# Mutations in a minibinder against a Nudix hydrolase domain-containing protein

The target was a Nudix hydrolase domain-containing protein from Nitrobacteraceae.

Target sequence: MSAGILAYRKGGARGLEVLLVHPGGPFWREKDDGAWSIPKGEIDANDVPENVAQREFAEELGPSASIGPLQALGEVRQRGGKRVIAFGGEGHFDPAALTSNTFDVEWPPRSGRRQSFPEVDRAEWFDIELARTKMLSAQVEFLDRLLAISAESVGK

Starting binder sequence: PPPPELEAALRRGYAEYSKGRLLAVLRRGRDKSPEDLARAVASKAEDLAELIMVELLGDLPPPASPEEERRRERAARRVVRAAAREAIEEFR

Every structure and outcome described here came from computational prediction, not from experiment.

## The first two helices and the target's aromatic residues

The first round, Y14L+R39E, was computed to be neutral, and the starting design remained the running best. In binder helix 1, leucine lay against target Phe27 as tyrosine had. In helix 2, Arg39 had rested on target Ala45, whereas glutamate only grazed target Met1.

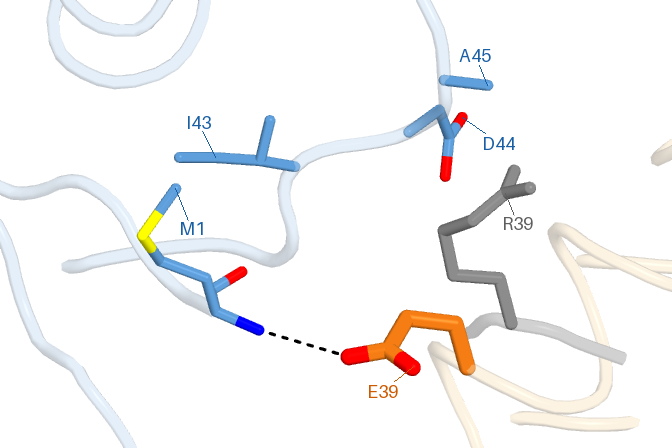
R39E near target Met1, Asp44 and Ala45, with the old side chain gray, the new one orange and target residues blue. These views use one predicted model apiece and draw its polar contacts as dashes; only those that persist from model to model count as bonds in the text.

R21V+R28P was computed to be strongly unfavorable. In helix 1, Arg21 had leaned on target Phe103 and Arg28 had formed a salt bridge with target Glu119, but the variant could not be placed reliably. Proline may have distorted the backbone at position 28, although neither mutation was isolated.

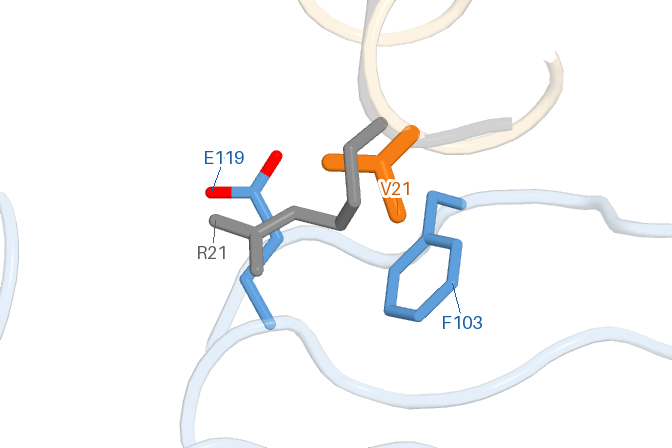
R21V beside target Phe103 and Glu119.

The computed effect of G20H was also highly unfavorable. Gly20, in helix 1, had just reached target Phe103 and Asp104, and with histidine no dependable complex emerged. This spot probably lacked room for a bulky ring.

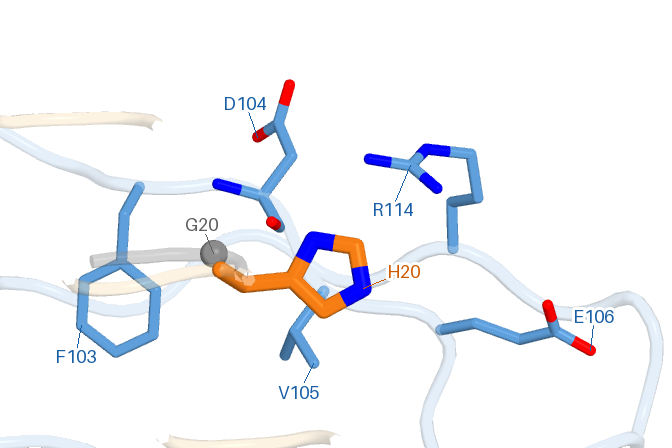
G20H among target Phe103, Asp104, Val105, Glu106 and Arg114.

R21P made little computed difference and was not retained. Proline preserved the contact with target Phe103, suggesting that this packing did not require arginine.

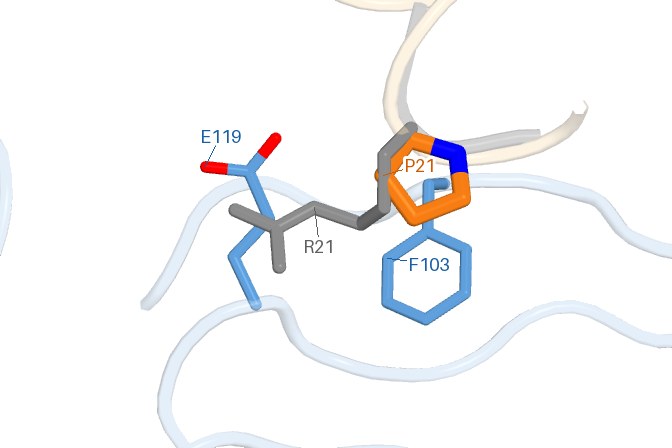
R21P beside target Phe103 and Glu119.

L51Y was likewise computed to be neutral, leaving the running best unchanged. Both side chains met target Trp28 from helix 2, and the aromatic ring offered no evident advantage.

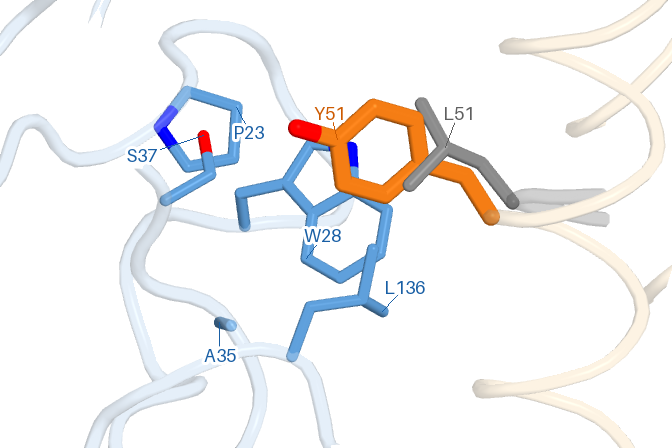
L51Y near target Pro23, Trp28 and Ala35.

## Around target Phe27, Lys31 and Asp44

Y14L+E46D+E55R was computed to be favorable and became the running best. Binder Leu14 stayed on target Phe27, while in helix 2 the shorter Asp46 settled against target Lys82, which glutamate had only brushed. Binder Arg55 still touched target Trp28 and Lys31, giving up the salt bridge to that lysine but adding packing and a backbone hydrogen bond with target Phe27. These gains may have outweighed the new pairing of positive charges, but no single mutation could be credited.

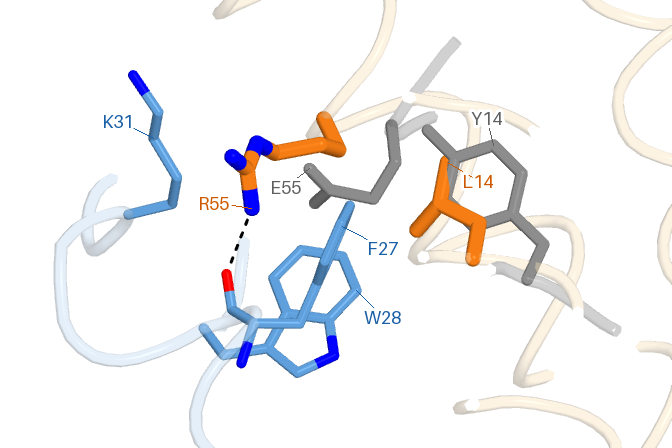
E55R and Y14L with target Phe27, Trp28 and Lys31.

Adding L10F+K32R+R77K left the computed outcome about the same, and the set was dropped. Phe10 in helix 1 made fuller contact with target Phe27 than leucine had. In the binder's loop, however, Arg32 lost the lysine's salt bridge to target Asp44 and approached the target's own Arg55, possibly cancelling that gain. Position 77, in helix 3, remained marginal near target Gly80.

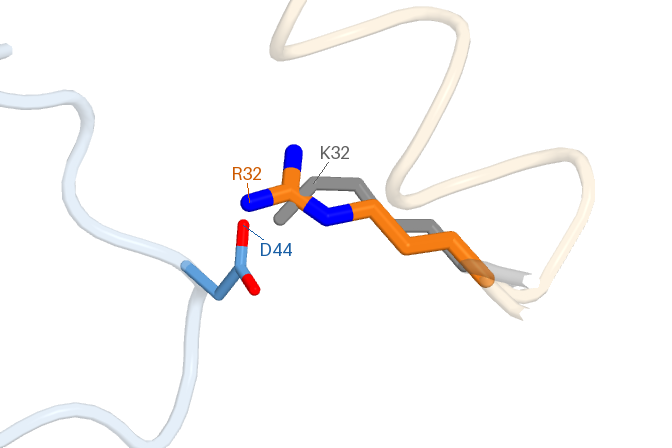
K32R beside target Asp44.

D31G was computed to be neutral and was set aside. Neither residue at this binder loop position contacted the target consistently.

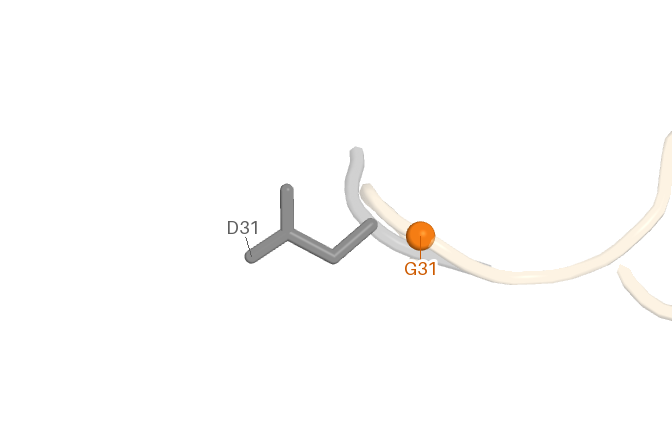
D31G, with no target residue near enough to be drawn.

Nor did R55T appreciably alter the computed outcome, so Arg55 stayed in the binder. Threonine lost the packing and hydrogen bond with target Phe27 but still met target Trp28 and Lys31. Removing a positive charge beside that lysine may have compensated.

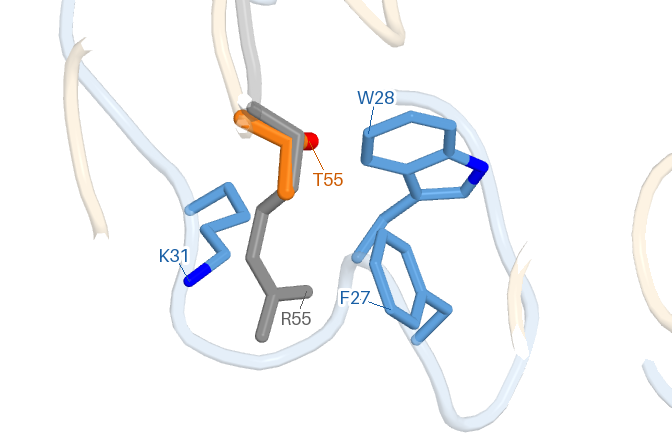
R55T with target Phe27, Trp28 and Lys31.

I52Y, computed to be favorable, was carried forward. In helix 2, isoleucine had scarcely reached target Trp28, whereas tyrosine lay against target Phe27. Contact between the two rings plausibly explained the gain, which came although binder Tyr17 lost its hydrogen bond to target Trp28 in this model.

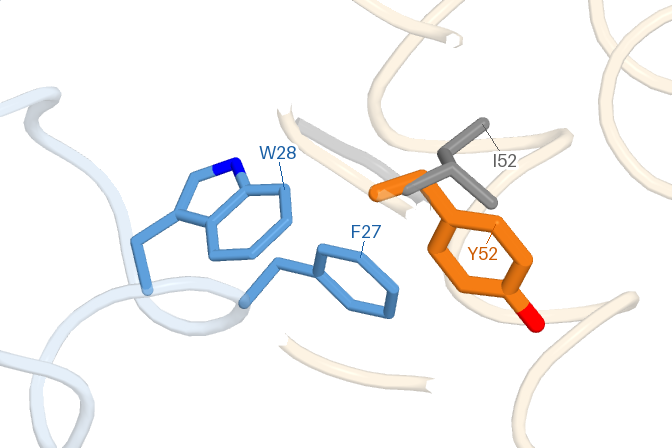
I52Y beside target Phe27 and Trp28.

## Contacts with target Glu119, Lys31 and Glu42

R21E+A24L was computed to be unfavorable. Binder Arg21 had touched target Phe103 and Glu119; glutamate kept the ring contact but brought two negative charges together. Nearby in helix 1, Leu24 retained alanine's contact with target Phe103 and also reached Glu119. Repulsion or crowding could have been responsible, and new salt bridges elsewhere did not make up the loss.

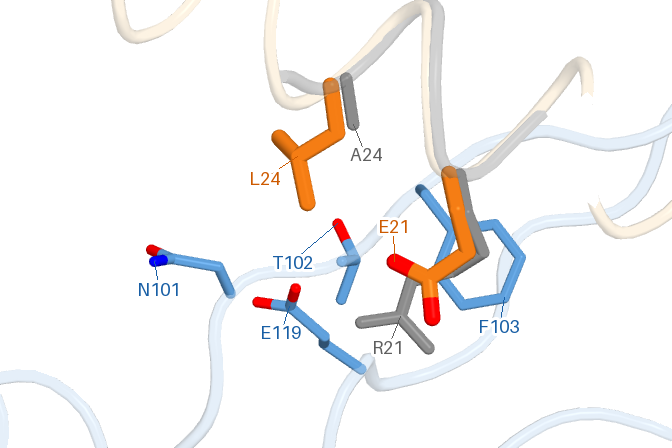
A24L and R21E near target Phe103 and Glu119.

With R11E+R55K the computed change was favorable, giving a new running best. Binder Lys55 kept arginine's packing on target Phe27, Trp28 and Lys31 and its hydrogen bond to the Phe27 backbone. It also gained a backbone hydrogen bond to Lys31 and avoided the close approach of like charges, while binder Glu50 gained a hydrogen bond to target Gln78. Position 11, in helix 1, made no lasting target contact before or after, so lysine seemed the likelier contributor, though it was not tested alone.

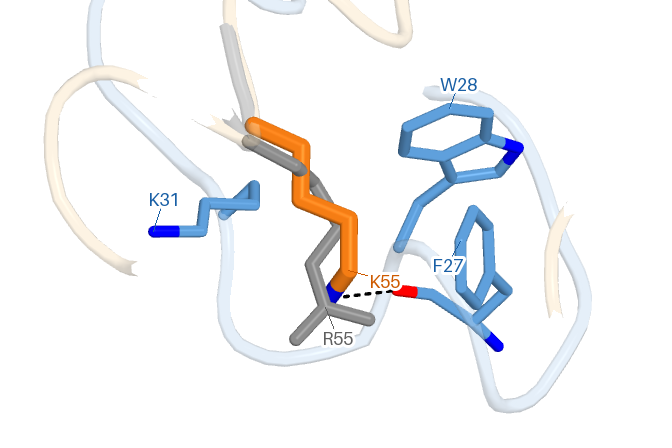
R55K with target Phe27, Trp28 and Lys31.

S43R+L48F was computed to be unfavorable. In helix 2, the small Ser43 had hydrogen bonded to target Ser2, Glu42 and Lys82. Arginine exchanged those side-chain bonds for one to the backbone of target Ile43, keeping the packing on Glu42 and the backbone bond to Lys82. Binder position 48 only skimmed target Trp28 in either form, making the loss of serine's network the more probable cause.

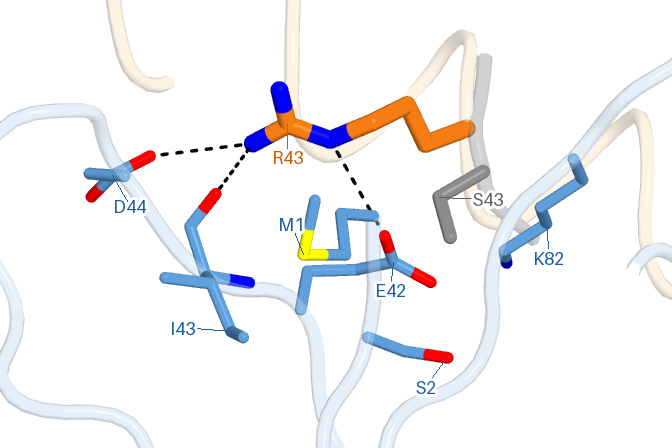
S43R among target Ser2, Glu42, Ile43 and Lys82.

R28Y had essentially no computed effect and was not adopted. Tyrosine remained against target Asn101 and replaced the salt bridge to target Glu119 with a hydrogen bond to the backbone of target Thr102, apparently an even trade.

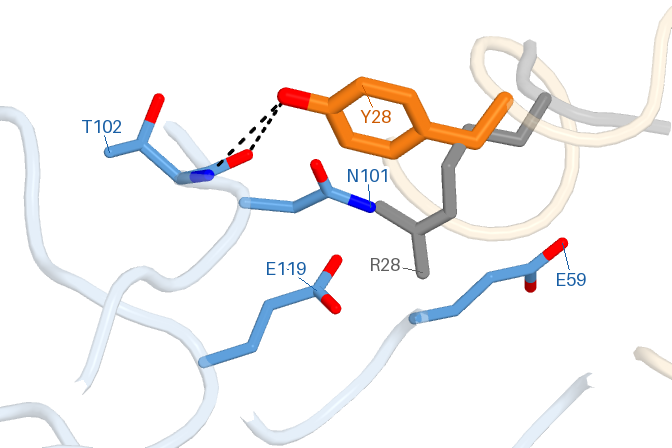
R28Y near target Asn101, Thr102 and Glu119.

## Salt bridges of the loop and helix 2

K32R+D59N was computed to be strongly unfavorable. Binder Lys32 had paired with target Asp44, and Asp59 of helix 2 with target Lys31; the variant had no trustworthy placement. Because K32R had appeared in a neutral combination earlier, suspicion fell on the lost charge at position 59, although the backgrounds differed.

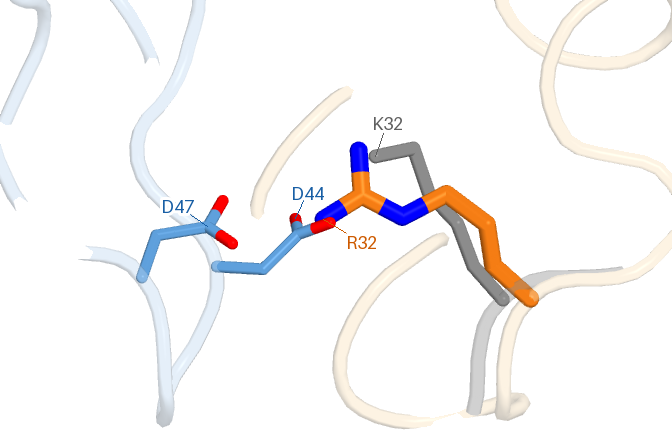
K32R near target Asp44 and Asp47, with the variant laid onto the earlier design's pose.

For D47S+E50I+G58E, all in helix 2, the computed result was very unfavorable. Binder Asp47 had formed salt bridges with target Lys40 and Lys82 and a hydrogen bond with Gln78, whereas serine managed only a hydrogen bond to Lys82. Binder Ile50 still touched target Gln78 but lost glutamate's hydrogen bonds to it and to the Arg79 backbone. Binder Glu58 gained a salt bridge with target Lys31, which glycine had hardly reached, but this apparently could not replace the lost polar contacts.

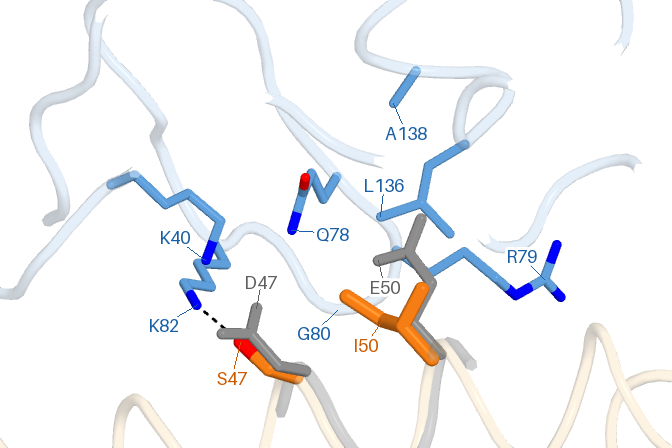
E50I and D47S with target Lys40, Gln78, Arg79 and Lys82.

S43D+D47R, too, was computed to be highly unfavorable, and no reliable binding arrangement was predicted. Judging from the earlier contacts, binder Asp43 would have faced target Glu42, and binder Arg47 target Lys40 and Lys82. Either pairing of like charges could have disrupted the interface.

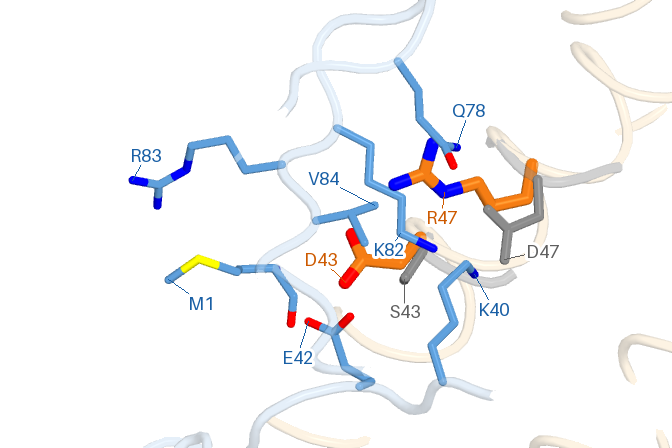
S43D and D47R near target Lys40, Glu42 and Lys82, with the variant laid onto the earlier design's pose.

## The interface as a whole

The best design carried R11E+Y14L+E46D+I52Y+E55K and was computed to be far more favorable than the start, with a confidently predicted interface.

Final binder sequence: PPPPELEAALERGLAEYSKGRLLAVLRRGRDKSPEDLARAVASKADDLAELYMVKLLGDLPPPASPEEERRRERAARRVVRAAAREAIEEFR

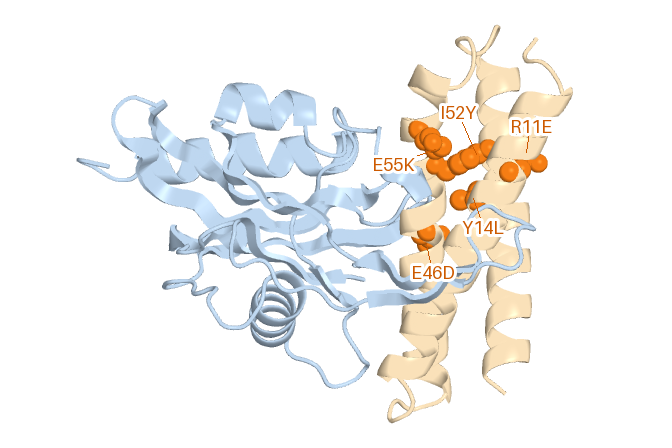
The final complex, with the target pale blue, the binder pale orange and side chains that differ from the start as orange spheres.

The predictions favored a binder that covered target Phe27, Trp28 and Phe103 with aromatic or aliphatic side chains, here Leu14, Tyr17, Leu51 and Tyr52. Beside target Lys31, they favored designs with lysine at binder position 55 and an acid at 59. In the polar region, the preferred designs had a small hydroxyl at 43 against target Glu42, and acids at 46, 47 and 50 facing target Lys40, Lys82, Gln78 and Arg79.

Bulk at binder position 20 was the clearest thing to avoid. Less certainly, because the mutations came in combinations, the predictions also disfavored proline at 28, a charged residue at 43, an acid at 21 beside target Glu119, and removal of the acids at 47, 50 and 59.